Mutating a nanobody against a ParA family protein

The target was a ParA family protein from Methanobrevibacter sp., possibly a single domain of it: MRKKCVIFAQKIRTGEDTMKTVLIANQKGGVGKTLIADELCFSLERDKIPFNFYDLDNQGSAIHETTEDPDAVIQVVDTAGELTVRLTGWIEEADFIIVPTMMSNRDLAPLERMIGILQPWIDKGKPVLFVFNRWDRFNVTKEFISYFNKCYPDLKTAILSNTTAFNQAGAAGISIHEFQPSNIGCKQIEHIYSTVKYELNLKDWRLS

The starting binder was a nanobody, numbered here sequentially along its chain: EVQLVESGGGLVQAGGSLRLSCVASGIDISYISMAWYRQPPGNERDWVATIYNRSSIYADSVKGRFTVSRDNAKNTLYLQMNSLEPEDTATYYCWDLLNDIWGQGTLVTVSS

A model of the two together, with the target as the first chain:
């Protein structure tokens, strides 16, 4: 499959609405970027919010293909994770950044490197959400999160549970909400999505 | 065993204030995300607010009127509700995403 070229959409001010960009980024692979990207796209679909999706990770297995909607108010960008001039440009232009990570001892140094890369933008007020993927109840996982929150008290965090339902939904080409509506992962995705909507000032049409 | 117990609900006139409490036992809620949801009569549960370690976010319908906070020493989550409106009438639940535990709820009724 040929690598897709993606033109970063220029923000256009037409009245009060502008295009918003959610970047899903980490330099380390296998941390759940594609999962989060797909579930966010499904959440936007359920809310009938028009969006663009760009899959820049040529090794990804996203359910959604790169797509554009002429009425889009938000775009979701799933990155390749390489630190390049293009990644730095995406970080600068993003309105919200999601950083998925695992919670092993091998994940801490890459995560702290990513924090170091993001810190100048975080200091200027850029919204960033760190998502701890494959959370379970074992003490190692809880200790990792406790350590992180003590060392980085101003960084926002969320959790995705270690459930096979995410993989099974992906294999079926559907959202976790459609696959297993009672699964805790549904509420965890809803929480991540609510955070994105809050930080981007997206209107919750269900409340109006 | 993990339990969340809400309290502080009741009847209040429009424009009034209430503070809800959610006391956790069996889990330390320090440094984890906790949330408030509400279920208006005859409707589904709606998200109200989420608290992270040092920051919080709010649904548009409550922004500027409600404040979520946490007292780690008391292992308690709070929801301060000001300028209450009849549309705020609901059963309010706290939620621990980590363990998928909800409290029993506390009813808030706002009269016009």

Nothing here rests on measurement; every structure and every effect was predicted.

Trial 1. We begin in the binder's CDR1, with serine 33 to alanine. The serine hydrogen-bonded to the backbone of Thr157, on a strand of the target. The variant was predicted to perform worse than the starting design, which remained our reference, the design to beat. The modelled complex had no reliable arrangement, so there were no new contacts to inspect. Alanine lacks serine's hydroxyl, and losing that link to the strand was the likely cost.

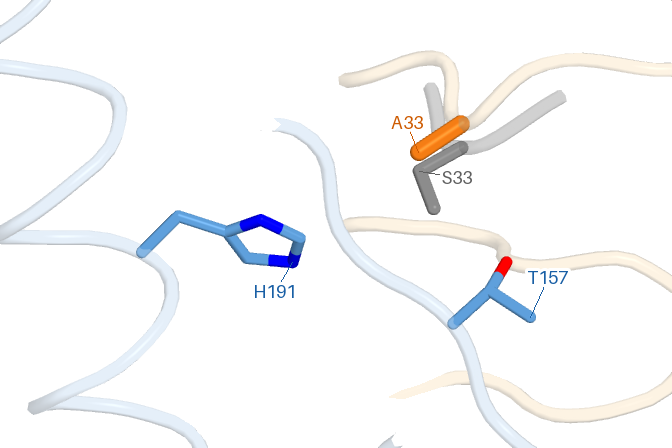
Serine 33 to alanine, with the old side chain in gray, the new one in orange, and target residues Thr157 and His191 in blue. Dashes in these pictures mark polar contacts in a single prediction; the text goes by what most predictions agree on, which may be fewer bonds.

Trial 2. Next came threonine 50 to asparagine in CDR2, together with asparagine 99 to aspartate in CDR3. Thr50 rested against the target's His191, while Asn99 had no lasting contact. With both mutations the complex was predicted to be more stable, and this became the reference. Asn50 still lay against His191, and Asp99 formed salt bridges with the target's Arg137 and Lys142. An acid beside basic residues is an appealing explanation, but neither mutation was tried alone, so we cannot divide the credit.

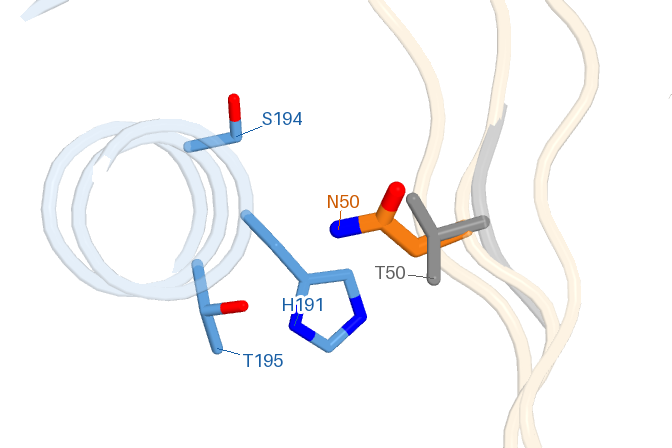
Threonine 50 to asparagine, shown with target residues His191, Ser194 and Thr195.

Trial 3. Staying in CDR2, we come to tyrosine 52 to tryptophan. The tyrosine packed against the target's Lys156, Thr157 and His191 and hydrogen-bonded to Thr195. The mutation was predicted to favor binding, and it was carried forward. Tryptophan lay against all of those residues and hydrogen-bonded to the backbone of Thr157 instead. Nearby, the binder's Asn50 gained a hydrogen bond to Ser194, while its Asn53 lost one to the backbone of Pro153. The larger ring probably filled the space between the target's strand and helix better, while still offering a hydrogen-bond donor.

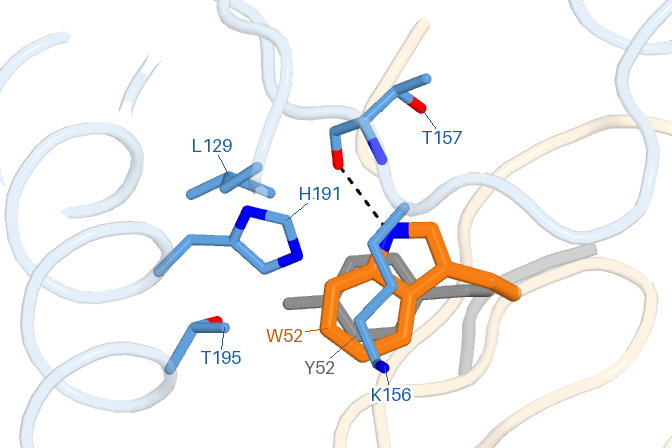
Tyrosine 52 to tryptophan, shown with target residues Leu129, Lys156, Thr157, His191 and Thr195.

Trial 4. In CDR3, the mutation was tryptophan 95 to lysine. The tryptophan leaned on Ile184 and Lys187, on a target helix. Applied to the reference, the mutation strongly disfavored predicted binding, and it was dropped. The variant could not be placed on the target with confidence. Presumably it paid twice, giving up a broad nonpolar surface and bringing a positive charge close to Lys187.

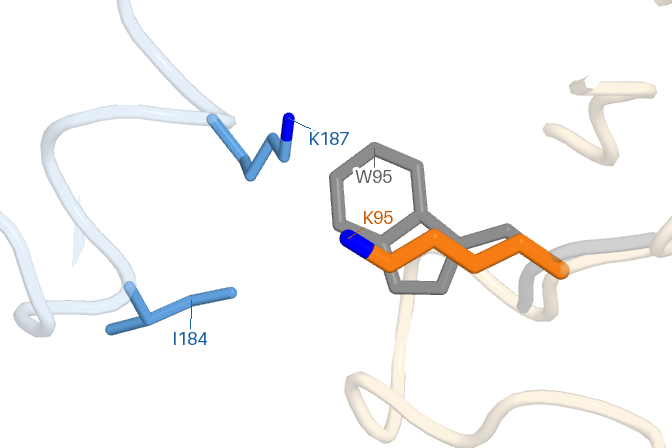
Tryptophan 95 to lysine, laid onto the earlier design's pose, with target residues Ile184 and Lys187.

Trial 5. We return to CDR1 for serine 33 to histidine. In the reference, the serine hydrogen-bonded to the target's Thr157. The variant performed worse in the prediction, so serine stayed. Histidine kept a hydrogen bond to Thr157 and also packed against it, but the binder's Trp52 lost contact with His191. So a hydrogen bond alone was not enough here; the ring may have been too bulky to share the space with Trp52.

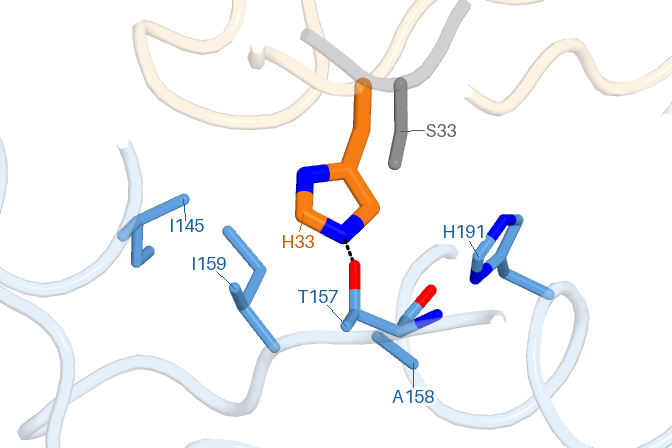
Serine 33 to histidine, shown with target residues Ile145, Thr157, Ala158, Ile159 and His191.

Trial 6. This trial paired serine 55 to tryptophan with isoleucine 57 to tryptophan, both in CDR2. Ser55 only grazed the target's Lys156, whereas Ile57 sat against Thr195 and Tyr198. The complex was predicted to be far less stable, and neither mutation was kept. No dependable binding arrangement emerged. Two large rings so close together may have crowded the interface, though either one could have been responsible.

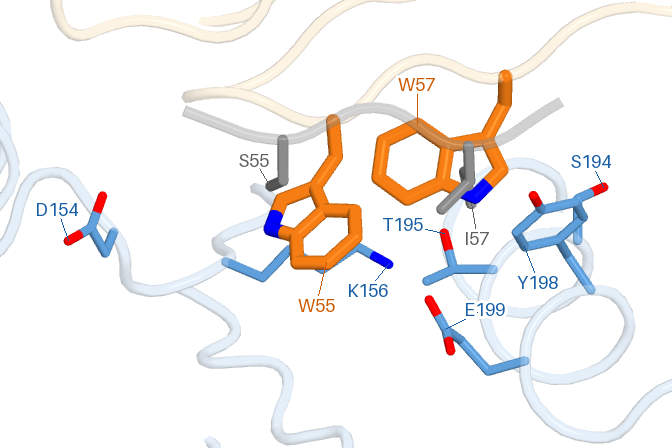
Serine 55 to tryptophan and isoleucine 57 to tryptophan, shown with target residues Asp154, Lys156, Ser194, Thr195, Tyr198 and Glu199.

Trial 7. Then came serine 55 to proline, at that same point of faint contact with the target's Lys156. This mutation in CDR2 was computed to disfavor binding strongly, and the reference stood. The variant's position on the target was again uncertain. With so little contact to lose, we might suspect the backbone: proline restricts its angles and removes an amide hydrogen, which could have distorted the loop.

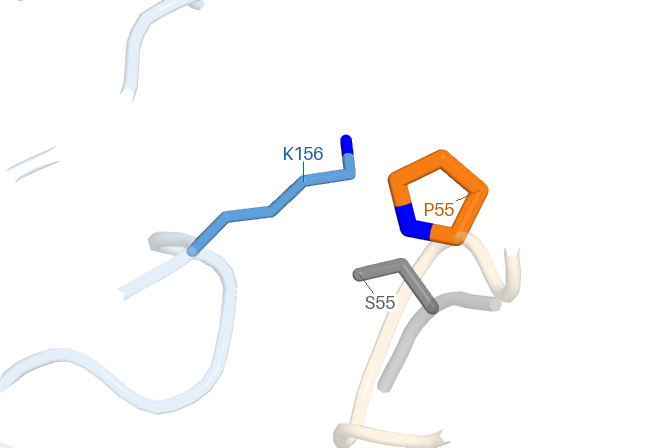
Serine 55 to proline, laid onto the earlier design's pose, with target residue Lys156.

Trial 8. In CDR1, the mutation was tyrosine 31 to serine. The tyrosine lay over the target's Asn149 and Lys150, and its backbone hydrogen-bonded to Asn149. Applied to the reference, the mutation disfavored predicted binding and was set aside. The backbone hydrogen bond survived, but the packing disappeared. That suggests the ring contributed by covering this stretch of helix, which serine was too short to do.

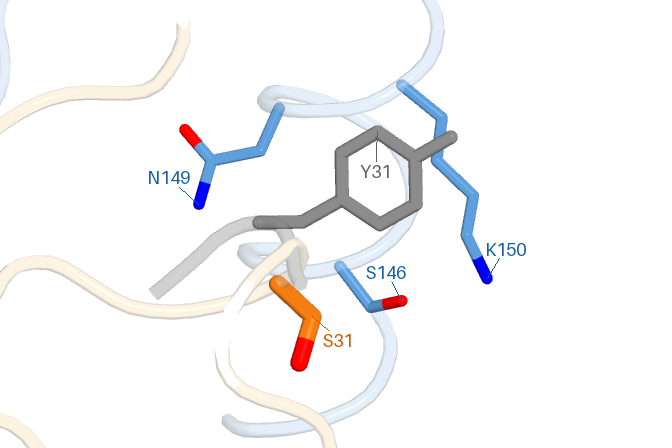
Tyrosine 31 to serine, shown with target residues Ser146, Asn149 and Lys150.

Trial 9. Back in CDR2, we have asparagine 53 to proline. The asparagine rested on Pro153, in a target loop. The variant was predicted to outperform the reference and took its place. Proline packed against both Asn149 and Pro153, and the neighboring binder residue, Arg54, gained a backbone-to-backbone hydrogen bond with Pro153. Here the rigid ring may have held the loop in a shape that suited the target. Notice how differently the same amino acid fared just two positions along.

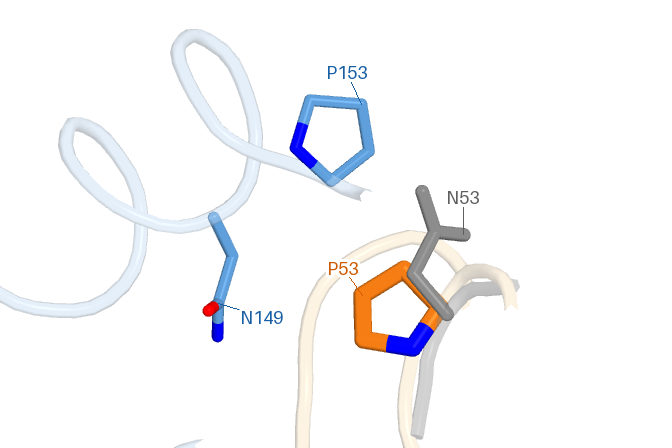
Asparagine 53 to proline, shown with target residues Asn149 and Pro153.

Trial 10. Further along CDR2 came isoleucine 57 to proline. The isoleucine packed against Thr195 and Tyr198 on the target helix. With this mutation the modelled complex was much less stable, so isoleucine was retained. No trustworthy arrangement was found. Proline probably disturbed the local backbone, and it may also have failed to reach the surface that isoleucine covered.

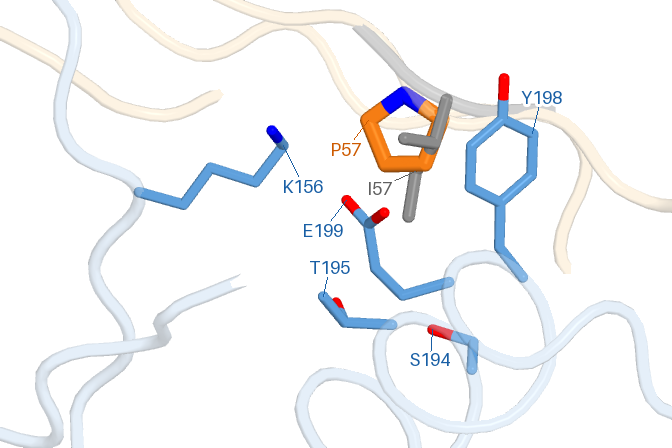
Isoleucine 57 to proline, laid onto the earlier design's pose, with target residues Lys156, Ser194, Thr195, Tyr198 and Glu199.

Trial 11. The next mutation, also in CDR2, was tyrosine 58 to isoleucine. By now this tyrosine only brushed the target's Tyr198. The influence on predicted binding was roughly neutral, and the reference was unchanged. Isoleucine made similarly faint contact, while the binder's Pro53 lost its packing against Asn149 and its Lys63 lost contact with Tyr198. Apparently neither those contacts nor the ring at position 58 mattered much.

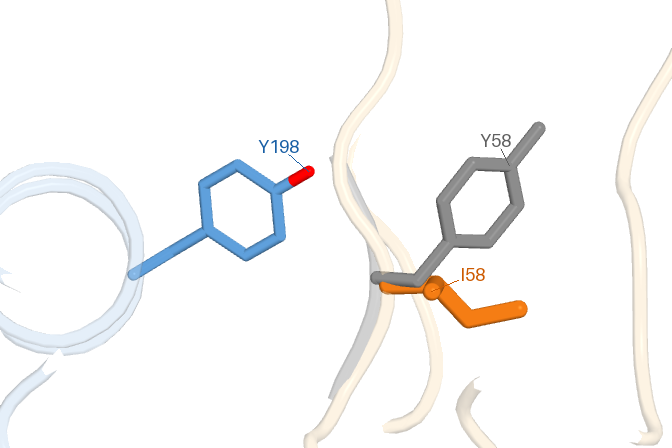
Tyrosine 58 to isoleucine, shown with target residue Tyr198.

Trial 12. In CDR1, isoleucine 32 to alanine was combined with serine 33 to asparagine. Ile32 had marginal contact with the target's Asn149, and Ser33 hydrogen-bonded to Thr157. Applied to the reference, the pair favored predicted binding, and both were carried forward. Ala32 remained marginal, but Asn33 hydrogen-bonded to Asn149 and to Thr157, including its backbone. A compact amide can both donate and accept, and may have supplied the polarity alanine lacked at position 33 without histidine's bulk. Still, the mutation at 32 could have contributed too.

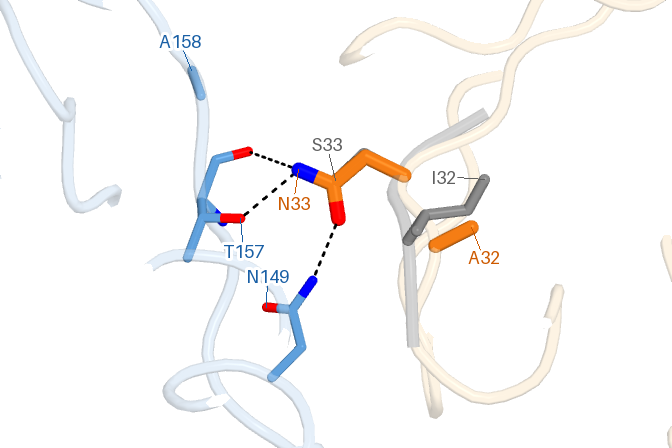
Isoleucine 32 to alanine and serine 33 to asparagine, shown with target residues Asn149, Thr157 and Ala158.

Trial 13. Now take serine 55 to aspartate with isoleucine 57 to valine, in CDR2. The serine skimmed the target's Lys156, and the isoleucine lay on Thr195 and Tyr198. The variant was predicted to perform about on par with the reference and was not adopted. Asp55 packed against Lys156 and formed a salt bridge with it, but also sat near the like-charged Glu199. Val57 kept Tyr198 and lost Thr195. Elsewhere in the binder, Asn50 gained a hydrogen bond to the backbone of His191, and Tyr58 settled against Tyr198. The gains and losses may simply have cancelled.

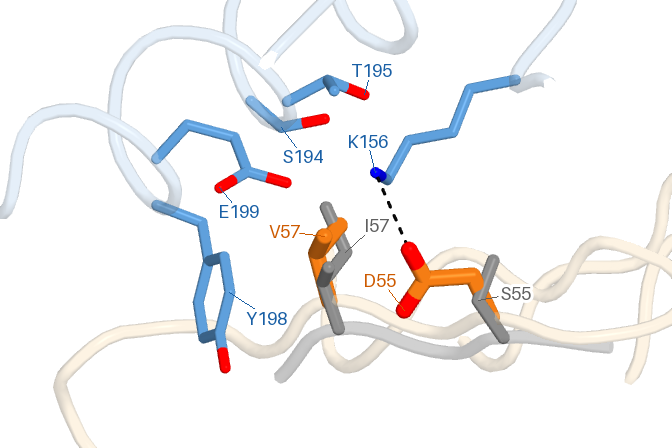
Serine 55 to aspartate and isoleucine 57 to valine, shown with target residues Lys156, Ser194, Thr195, Tyr198 and Glu199.

Trial 14. Here isoleucine 57 to methionine in CDR2 accompanied leucine 98 to isoleucine in CDR3. Ile57 touched the target's Thr195 and Tyr198. Leu98 packed against Trp135, Ile145 and Ile159, and its backbone hydrogen-bonded to Trp135. The complex was predicted to be less stable, and both mutations were discarded. Met57 extended its reach to Lys156 and Glu199, but Ile98 lost Trp135 altogether. The binder's Asn50 also lost its packing against His191 and its hydrogen bond to Thr195, and Trp52 no longer packed against Thr157. Those losses probably outweighed methionine's wider contact, although we cannot pin them on either mutation.

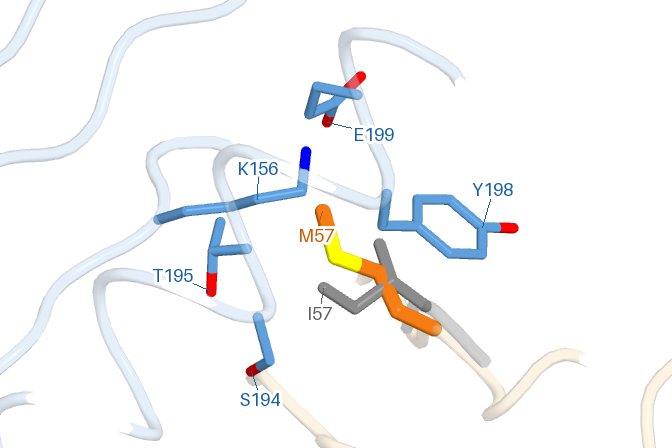
Isoleucine 57 to methionine, shown with target residues Lys156, Ser194, Thr195, Tyr198 and Glu199.

Trial 15. This trial joined tyrosine 31 to leucine in CDR1 with aspartate 100 to glutamate in CDR3. Tyr31 covered the target's Asn149 and Lys150, with its backbone hydrogen bond to Asn149, and Asp100 rested on Ile184. Together the mutations were predicted to disfavor binding, and the reference held. Leu31 kept the hydrogen bond but packed against Ser146 and Lys150, while Glu100 still touched Ile184. The binder's Arg54 lost its backbone hydrogen bond to Pro153. As with serine at 31, losing the ring over Asn149 may have hurt, but the glutamate could share the blame.

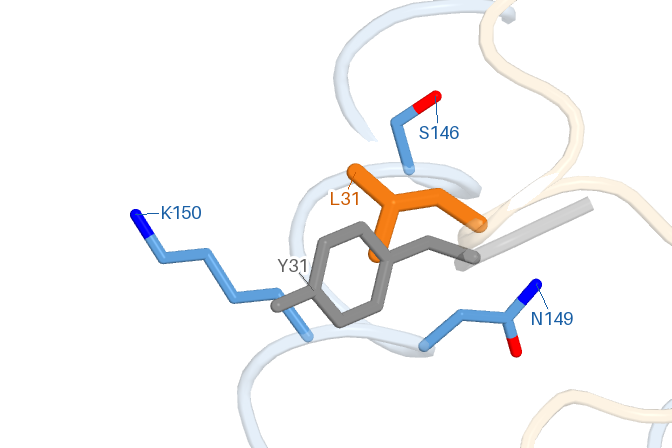
Tyrosine 31 to leucine, shown with target residues Ser146, Asn149 and Lys150.

The best design overall was therefore the one from trial 12: EVQLVESGGGLVQAGGSLRLSCVASGIDISYANMAWYRQPPGNERDWVANIWPRSSIYADSVKGRFTVSRDNAKNTLYLQMNSLEPEDTATYYCWDLLDDIWGQGTLVTVSS

It carried Ala32, Asn33, Asn50, Trp52, Pro53 and Asp99 in place of the original residues. It was predicted to bind far better than the starting design, and its interface was modelled with confidence.

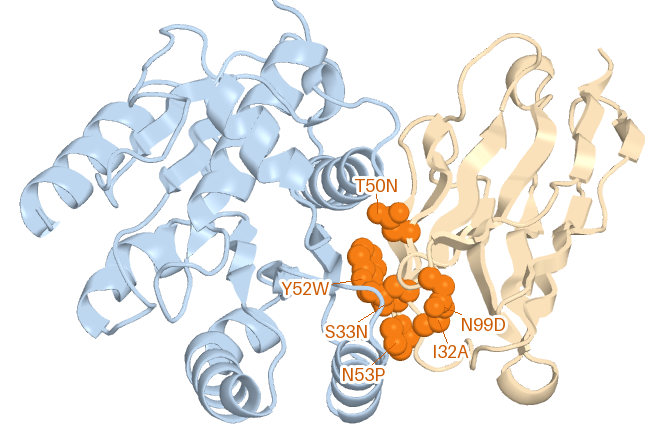
The whole final complex, with the target in pale blue, the binder in pale orange, and side chains that differ from the start as orange spheres.

So what did this target want from a binder? At the center, the predictions favored tryptophan at binder position 52, between the target's Thr157 and its His191 helix. Compact polar side chains suited the positions on either side: asparagine at 33 for Asn149 and Thr157, and asparagine at 50 for Ser194 and Thr195. Proline at 53 fitted against Pro153, with Arg54 forming a salt bridge to Asp154, and an acid at 99 complemented Lys142. Remember that the mutations at 33, 50 and 99 came out ahead only as members of pairs.

Around that center, the predictions favored keeping aromatic rings at 31, over the target's Asn149 and Lys150, and at 95, against Lys187. They were also consistent with a branched nonpolar side chain at 57, against Tyr198, and leucine at 98, among Trp135, Ile145 and Ile159. Position 58 tolerated isoleucine. They argued against alanine or histidine at 33, serine at 31, lysine at 95, proline at 55 or 57, and tryptophans at 55 and 57 together.